Building a nanobody interface on UPF0235 protein A2X36_14410

What does this site ask of a binder? It combines two chemistries. A greasy patch of valine and leucine side chains wants to be covered by other greasy groups, while the lysine, arginine and glutamate side chains around it want partners of suitable charge or polarity. Exposed stretches of backbone also offer hydrogen bonds. A binder has to satisfy all of this at once, and a side chain that suits one part may be wrong a few steps away.

What is the target, and what is the binder? The target is UPF0235 protein A2X36_14410, from an unclassified member of the Elusimicrobiota; the sequence used may be one domain of it. The binder is a nanobody, a single antibody domain that makes contact mainly through three loops, CDR1, CDR2 and CDR3. Everything here, structures and outcomes alike, is computed from a model's own judgement of the interface, and nothing has been measured.

Target sequence: MTGVPPRIEAAVFLKLRVHPGSKKDSIAKTGPDRYEISVRAPAENGRANAACLDLLGRELGVPPRSIRLIKGGKSPSKIVEVLQR
Starting nanobody: QVQLVETGGGLVQAGGSLRLSCAASGRTSSINTMAWFRQAPGTEREFVALILSIGLTRYADSVKGRFVISRDNDKNMAYLQMNSLKSEDTAIYYCGASHSANTRLLRRSERYQYWGQGTQVTVSS

Structure prediction before any mutation:
């Protein structure tokens, strides 16, 4: 075996409930695939989305670029994919 | 609390395969991460692989492409499929469990609250 195998592991999808414009940043796991996330950043211009992905990345110990917003860009209810690699 | 029991170790020839299992019991609902570490005589316990309850995985560079970690959350089981085994894989393999989900910090054995007693894997040439 001579290399890193192709991506063979199941995709990781998470359901997020996001509260922009909050007093403090916070994150809590609320179910097996669910997080509730509050960010100080406002909703506009994608700023809350970027802050949310950064906070989730810190929680999981992964860079924010490994987390992709799949659905809910303008909604508090979001689906993200966490890339295995 | 949480109890972990490893099974599946044994003697295997180089190039062979083994599958390790780790059964968790007790207050398992708060466990976020299950992991495998290994220790050869005269060395420190070394990270092998981890898996989060959400399915995210990480591997030591030395085992990437050869080992596959998986888990069954409903059965509170974690598994390590070890392929293309080498003599340097010879060690006692330990299952660990943690409440944390931080995959960077969890490469360190000190971050795990629960450990099994270990299972011996011996790879002969």
């Amino acid at each position: 075996m001579t290399g890193v195998p192709p991506r063979i592991e199941a995709a990781v999808f998470l359901k997020l409930r996001v509260h922009p414009g909050s007093k403090k940043d916070s994150i809590a796991k609320t179910g097996p695939d669910r997080y509730e996330i509050s960010v100080r950043a406002p909703a506009e211009n994608g700023r809350a989305n970027a802050a949310c992905l950064d906070l989730l990345g810190r929680e999981l110990g992964v860079p924010p670029r490994s987390i992709r917003l799949i659905k809910g860009g303008k909604s508090p209810s979001k689906i993200v994919e966490v890339l295995q690699r | 609390q949480v109890q972990l029991v490893e099974t599946g170790g044994g003697l295997v020839q180089a190039g062979g395969s083994l599958r390790l299992s780790c059964a968790a019991s007790g207050r398992t609902s708060s466990i976020n991460t299950m992991a495998w570490f290994r220790q050869a005589p005269g060395t420190e316990r070394e990270f092998v692989a981890l898996i989060l309850s959400i399915g995210l995985t990480r591997y030591a560079d030395s085992v990437k492409g050869r080992f596959v970690i998986s888990r069954d959350n409903d059965k509170n089981m974690a598994y390590l499929q070890m392929n293309s085994l080498k003599s340097e894989d010879t060690a006692i393999y330990y299952c660990g469990a943690s409440h944390s989900a931080n995959t960077r910090l969890l490469r360190r054995s000190e971050r795990y609250q629960y450990w099994g007693q270990g299972t011996q894997v011996t790879v002969s040439s």

How does the starting nanobody sit on the target? Residues are numbered sequentially along each chain. In the model, binder Ile54 in CDR2 covers target Val12, Leu14 and Leu60, and binder Leu56 lies against target Val82 and Gln84. Around them, binder Ser53 hydrogen-bonds to target Lys29, and binder Thr57 and Tyr59 to target Glu9. In CDR3, binder Asn102 and Thr103 hydrogen-bond to the target backbone around Leu60. This is the first current lead, and each mutant below is compared with the lead of its moment.

What happens with the triple mutant I54V, L56Y and N102G, two substitutions in CDR2 and one in CDR3?
Result: It is predicted to bind far worse, and the lead is unchanged. Binder Ile54 and Leu56 cover greasy target residues, and the Asn102 side chain hydrogen-bonds to the backbone of target Arg58. The model finds no reliable placement for the mutant, so its new contacts can't be read. Glycine has no side chain to replace asparagine's hydrogen bond, which probably contributes, but the three effects can't be separated.

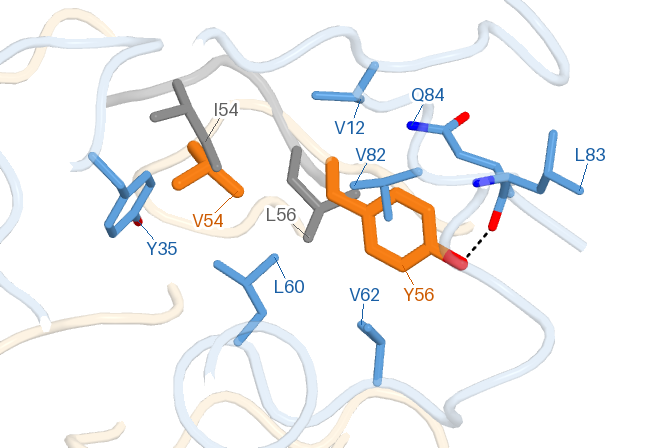
Close-up of L56Y and I54V near target Val12, Leu60 and Val82, with the old side chains gray, the new ones orange and the target's residues blue. Throughout, dashed lines are the polar contacts of just the one model drawn; the text goes by what most predictions agree on, which may be fewer bonds.

What if two threonines become isoleucine, T57I in CDR2 and T103I in CDR3?
Result: The pair is predicted to be harmless, with computed binding about level, and the lead stays. Binder Thr57 loses its side-chain bond to target Glu9 but keeps its backbone bond to target Gln84. At 103 the backbone pairing with target Leu60 survives, and the new isoleucine touches target Val62. Greasy contact may offset the lost polar bonds.

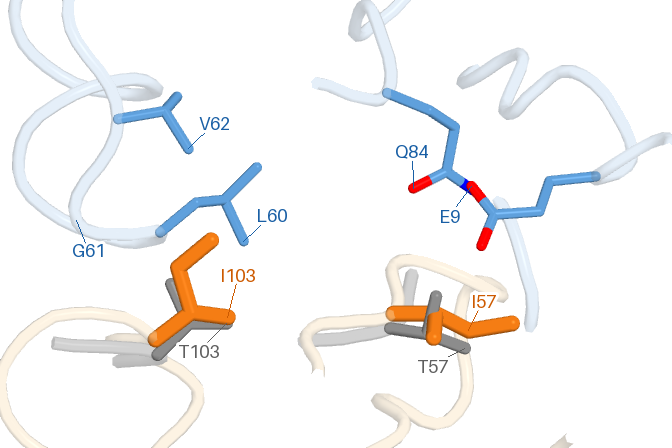
Close-up of T103I and T57I, with target Glu9, Leu60, Val62 and Gln84.

What does a large aromatic ring do at the same CDR3 position, in the single mutant T103Y?
Result: The modelled interaction gets much weaker, so the substitution is dropped. Binder Thr103 pairs backbone to backbone with target Leu60, and its small side chain bonds to the backbone of target Leu60 and Gly61. With tyrosine, no dependable pose emerges. Sheer size is the likely problem, since isoleucine has just been tolerated here alongside T57I.

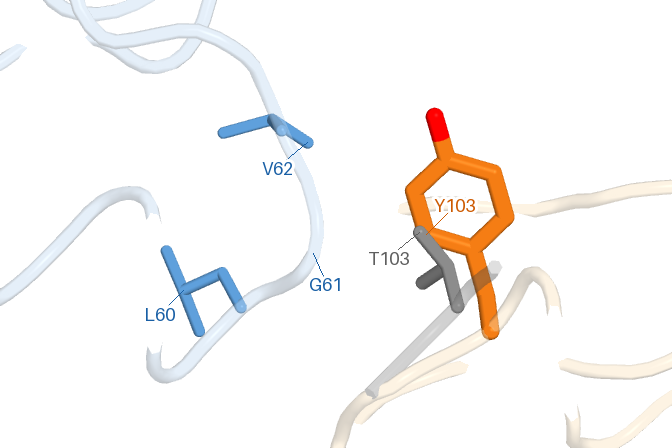
Close-up of T103Y beside target Leu60, Gly61 and Val62.

Can one greasy side chain stand in for another, in the mutant I54L with A101G?
Result: Computed binding goes down sharply, and the lead is kept. Binder Ile54 in CDR2 fills the patch formed by target Val12, Leu14 and Leu60; binder Ala101 in CDR3 only grazes target Glu59 and Leu60. The mutant's pose is too uncertain to show what replaces these contacts. Leucine is as greasy as isoleucine, so its different shape may matter, but the glycine may be to blame instead.

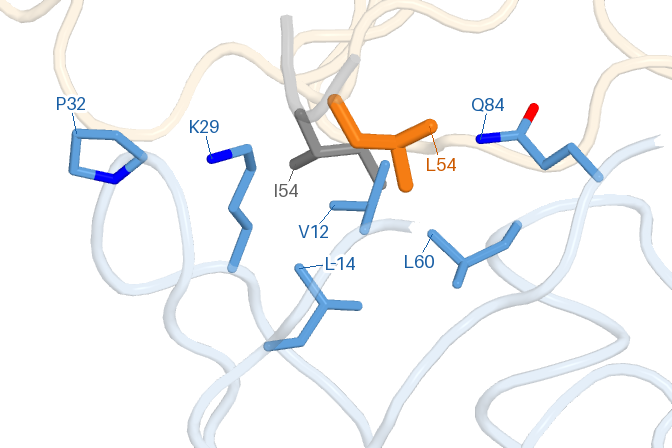
Close-up of I54L, with target Val12, Leu14 and Leu60 among the residues drawn.

What if the charge is reversed at the far end of CDR2, in R58E?
Result: This substitution is predicted to be very harmful, and it isn't carried forward. Binder Arg58 uses its side chain to hydrogen-bond to the backbone of target Gln84, although it also sits near target Arg85, a like charge. Glutamate would seem to suit that arginine better, yet the model can't place the mutant with confidence. Losing the arginine's hydrogen bond probably costs more than easing the repulsion gains.

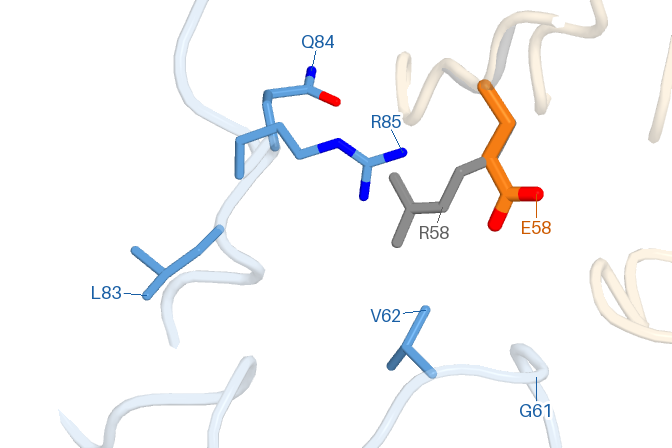
Close-up of R58E, the variant laid onto the earlier design's pose, near target Gln84 and Arg85.

Next door in CDR2, what does Y59H change?
Result: Very little: the mutant is predicted to bind about as well as the current lead, which stays in place. Binder Tyr59 hydrogen-bonds to target Glu9, and His59 makes no lasting contact with the target. Elsewhere, binder Lys64 is no longer close to target Arg85, a pair of like charges. Relief from that repulsion may balance the lost bond.

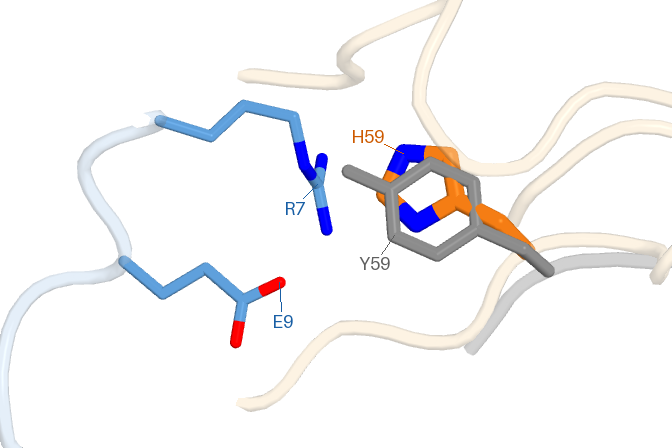
Close-up of Y59H, with target Arg7 and Glu9.

What happens when T103I returns with a different partner, Y112S, further along CDR3?
Result: The double mutant is predicted to bind far more weakly, and neither substitution is kept. Ile103 still pairs with the backbone of target Leu60 and touches target Gly61 and Val62. Position 112 has no steady contact with the target before or after. The contacts therefore don't explain the drop. As T103I was harmless beside T57I, suspicion falls on the loss of the tyrosine, but this mutant doesn't prove it.

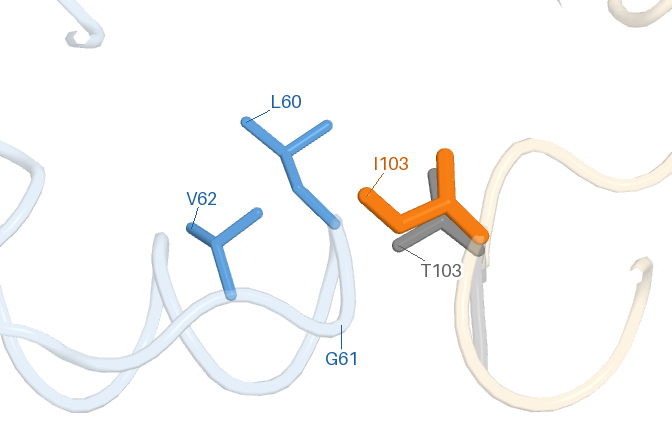
Close-up of T103I, with target Leu60, Gly61 and Val62.

How does the site respond to S53Y in CDR2 together with N102E in CDR3?
Result: The modelled interaction becomes much weaker, and the lead holds. Binder Ser53 hydrogen-bonds to target Lys29, while the Asn102 side chain bonds to the backbone of target Arg58. No trustworthy arrangement replaces them. Swapping a small serine for a bulky tyrosine and a neutral asparagine for a charged glutamate are both plausible causes, and the pair can't be untangled.

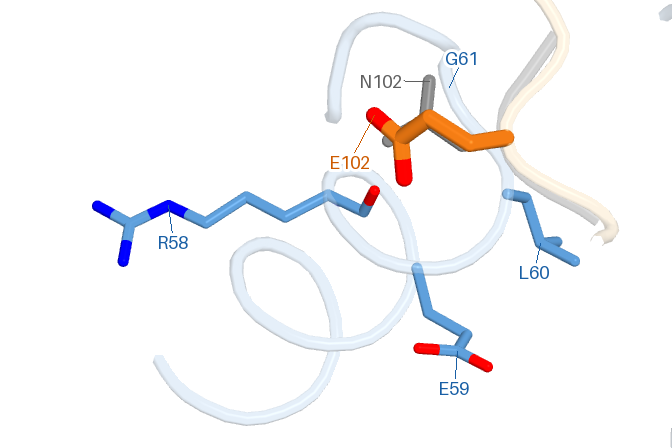
Close-up of N102E, with target Arg58, Glu59, Leu60 and Gly61.

Can the greasy patch take an aromatic ring, in I54Y combined with A101D?
Result: Computed binding goes down, though less steeply than in the worst cases, and the lead remains. Binder Tyr54 still touches target Val12 and Leu14 but swaps Leu60 for Asp33. Asp101 gains a hydrogen bond to target Tyr35, yet sits close to target Glu59, also negative. Binder Asn32 and Ser53 gain bonds near target Lys29, while Arg58 loses its bond to target Gln84. The like charges at 101 may be part of the cost.

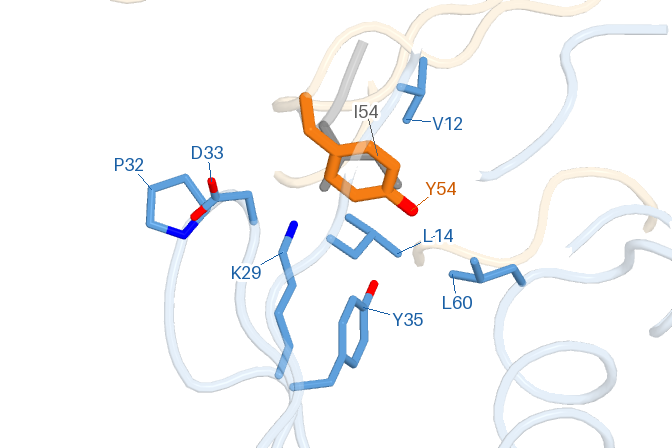
Close-up of I54Y, with target Val12, Leu14, Asp33 and Leu60 among the residues drawn.

What if a negative charge meets the target's lysine, in S53D, while CDR3 takes T103Q?
Result: The pair is predicted to bind better and becomes the current lead. Binder Asp53 forms a salt bridge with target Lys29 where serine had a hydrogen bond. Gln103 keeps the backbone pairing with target Leu60 and a side-chain bond to the backbone of Gly61, and adds contact with target Val62. Opposite charges at 53 offer a natural explanation, but the gain belongs to the pair.

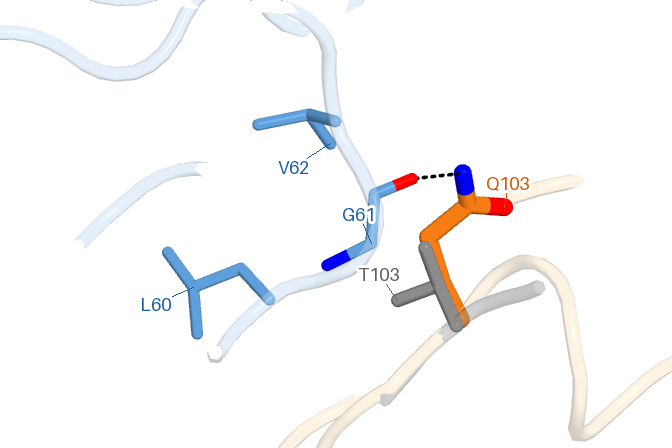
Close-up of T103Q, with target Leu60, Gly61 and Val62.

From this new lead, what does a larger greasy group do in CDR2, in L56F?
Result: The substitution is predicted to be harmful, and it is set aside. Binder Phe56 keeps contact with target Val82 and Gln84 and even reaches Val62. However, binder Gly55 loses its backbone hydrogen bond to target Gln84, and binder Tyr59 loses touch with target Arg7. The larger ring may disturb its neighbors more than its extra contact is worth.

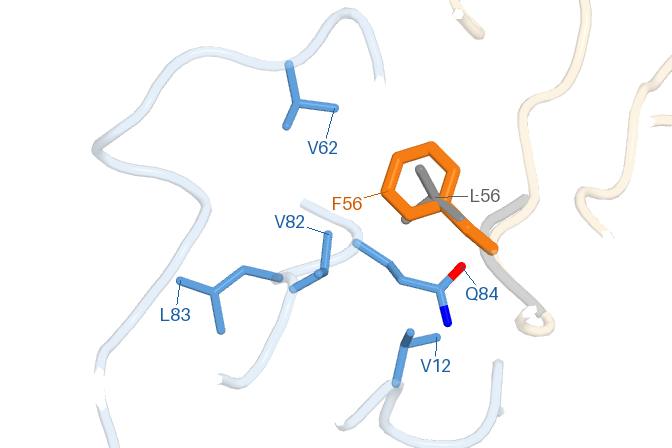
Close-up of L56F, with target Val62, Val82 and Gln84 among the residues drawn.

And a greasy group of the same size at that position, in L56I?
Result: It is predicted to bind far worse, so leucine stays. Binder Ile56 touches target Val82 but no longer Gln84. The hydrogen bonds that binder Gly55 and Arg58 make to the Gln84 backbone region disappear too. Leucine and isoleucine match in size and greasiness, so the difference in shape is the likely cause.

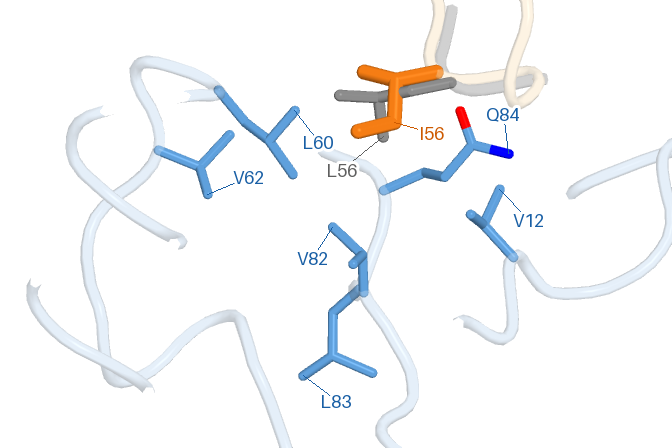
Close-up of L56I, with target Leu60, Val82 and Gln84 among the residues drawn.

What if the glycine of CDR2 gains a large side chain, in G55Y?
Result: The modelled interaction weakens greatly, and the lead is unchanged. Binder Gly55 contributes a backbone hydrogen bond to target Gln84 and has no side chain at all. With tyrosine, the model can't settle on a pose. A bulky ring probably doesn't fit where there was none.

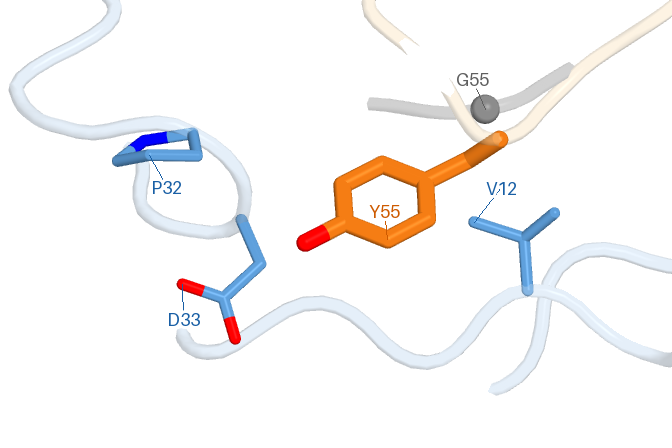
Close-up of G55Y, with target Val12, Pro32 and Asp33.

Does a smaller change at that glycine fare differently, in G55N paired with I54V?
Result: This mutant too is predicted to bind far more weakly, and it goes no further. Binder Asn55 keeps the backbone bond to target Gln84. Val54, however, touches only target Leu14, where isoleucine also covered Val12 and Leu60. Valine is smaller and probably leaves part of the patch uncovered, though a share of the cost from G55N can't be excluded.

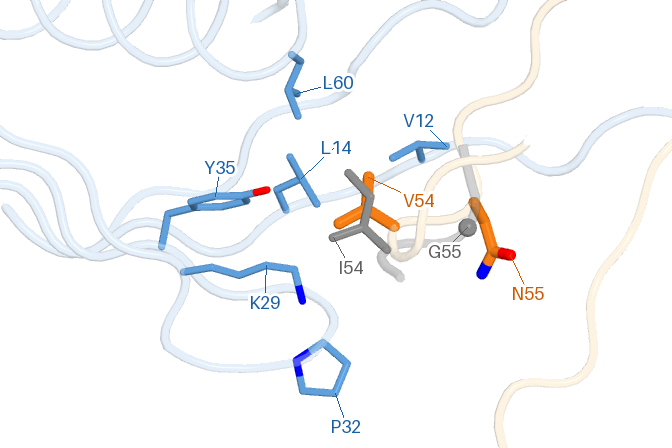
Close-up of I54V and G55N, with target Val12, Leu14 and Leu60 among the residues drawn.

What does one longer side chain do in CDR1, in N32Q?
Result: Computed binding goes up, and this mutant is the new current lead. Binder Asn32 only brushes target Lys29, while Gln32 lightly meets both Lys29 and Tyr35. The two side chains share the same polar group, so the glutamine's extra length may help it reach. Such faint contacts explain the gain only in part.

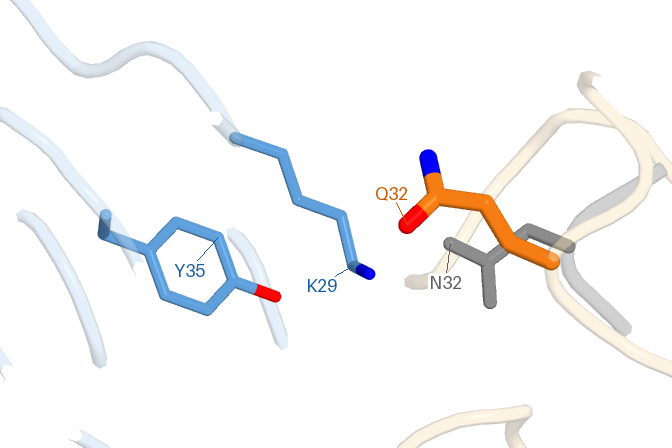
Close-up of N32Q, with target Lys29 and Tyr35.

What follows from S29D in CDR1 with Q103V and S109P in CDR3?
Result: The triple mutant is predicted to be harmless, about equal to the lead, which stays. Binder Val103 keeps the backbone pairing with target Leu60 but loses the glutamine's contacts with target Gly61 and Val62, and binder Arg104 also loses touch with Gly61. Positions 29 and 109 have no steady contact with the target. The backbone pairing may be what matters most at 103.

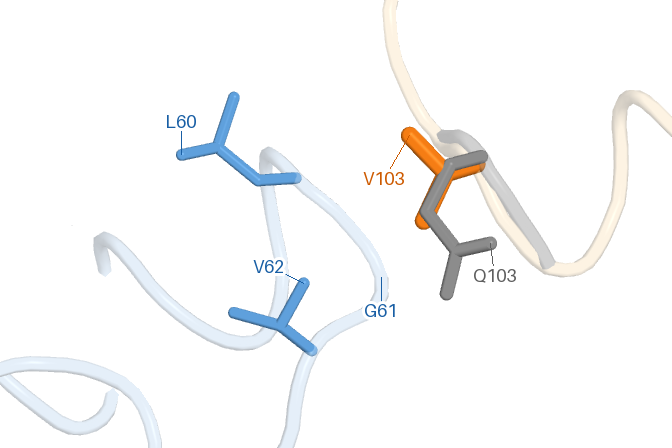
Close-up of Q103V, with target Leu60, Gly61 and Val62.

What if CDR2 gains a positive charge through L56R, while CDR3 takes N102Q and R104Q?
Result: The modelled interaction gets far weaker, and all three substitutions are dropped. In the lead, binder Leu56 lies against target Gln84, the Asn102 side chain bonds to the backbone of target Arg58, and Arg104 touches target Gly61. No clear pose shows what takes their place. Putting a charge where a greasy side chain sat is a likely burden, but the cost can't be divided among the three.

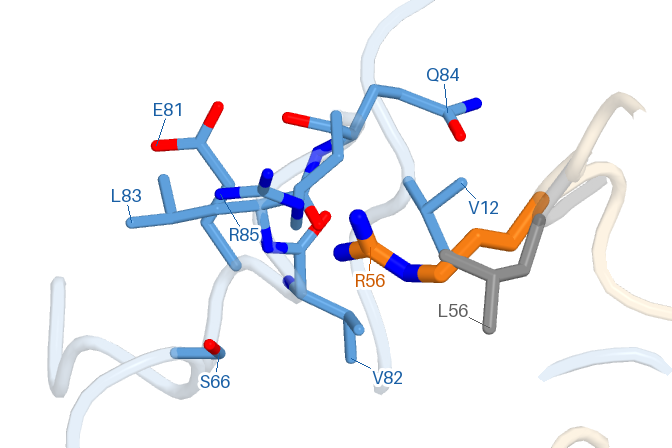
Close-up of L56R, the variant laid onto the earlier design's pose, near target Val82, Gln84 and Arg85.

What do two acids do away from the contact surface, in S29D of CDR1 and Q113D of CDR3?
Result: Computed binding holds steady, and the lead is kept. Neither position has a steady contact with the target before or after the change. Added charge probably matters little when no target residue is near enough to feel it strongly.

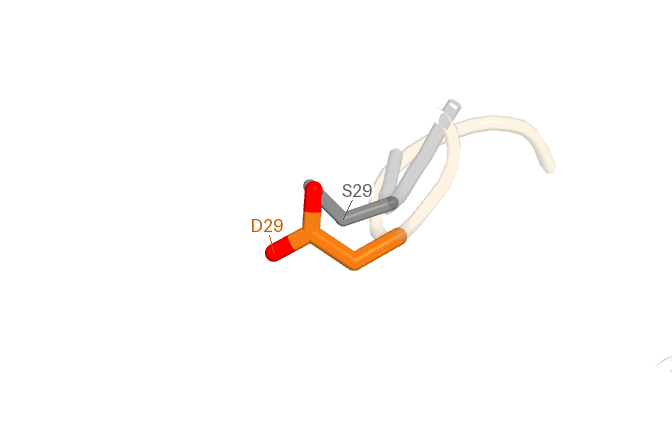
Close-up of S29D, where no target residue is close enough to be drawn.

What happens when T33A in CDR1 joins T57I in CDR2 and Q103V in CDR3?
Result: The triple mutant is predicted to bind more tightly and becomes the current lead. Binder Ile57 trades side-chain hydrogen bonds to target Glu9 and Gln84 for simple contact with Glu9, keeping its backbone bond to Gln84. Val103 keeps only the backbone pairing with target Leu60. Position 33 has no steady target contact. The listed contacts don't account for the gain, and no single substitution can claim it.

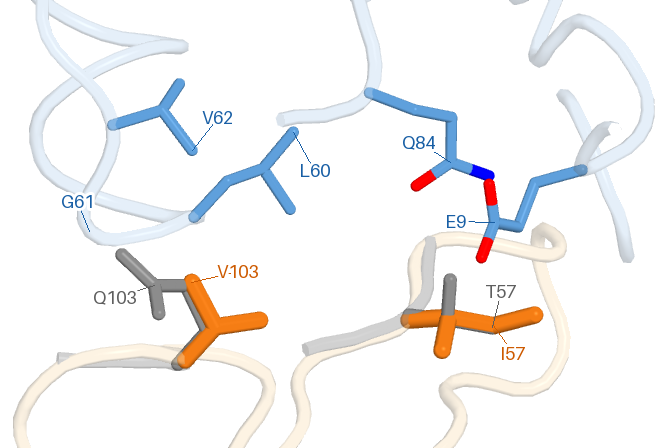
Close-up of Q103V and T57I, with target Glu9, Leu60, Val62 and Gln84 among the residues drawn.

Which design comes out best overall? It is this last mutant, which carries N32Q, T33A, S53D, T57I and T103V relative to the start, and its computed binding is far better than the starting nanobody's.

Final nanobody: QVQLVETGGGLVQAGGSLRLSCAASGRTSSIQAMAWFRQAPGTEREFVALILDIGLIRYADSVKGRFVISRDNDKNMAYLQMNSLKSEDTAIYYCGASHSANVRLLRRSERYQYWGQGTQVTVSS

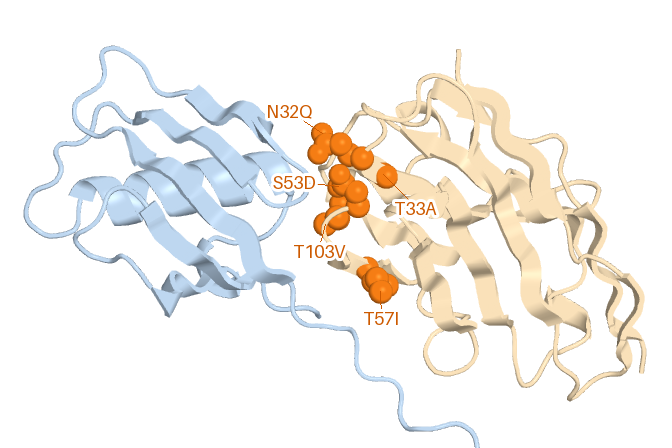
The whole final complex, with the target pale blue, the binder pale orange and the side chains that differ from the start shown as orange spheres.

What does this target want from a binder? The predictions favor a greasy center in CDR2. Isoleucine at 54 covers target Val12, Leu14 and Leu60, and every mutant that changes it scores lower, though always with a partner substitution. Leucine at 56 is better supported: phenylalanine and isoleucine each do worse alone. Glycine at 55 should stay small, as tyrosine alone is very costly there.

Around that center, the predictions favor an acid at 53 facing target Lys29 and a glutamine at 32 nearby, although the acid was only tested together with T103Q. Position 57 accepts threonine or isoleucine while its backbone holds target Gln84. Position 103 accepts threonine, glutamine, valine and, in one pairing, isoleucine, provided the backbone pairing with target Leu60 remains; tyrosine is too much. Asparagine at 102 looks worth keeping for its bond to the backbone of target Arg58, but its replacements were never tried alone.

What should be avoided? The predictions speak against a glutamate at 58, bulk at 55 or 103, and reshaping the greasy side chains at 54 and 56. They also advise caution at Tyr112, which matters less for what it touches than for an unexplained loss when it changed along with T103I.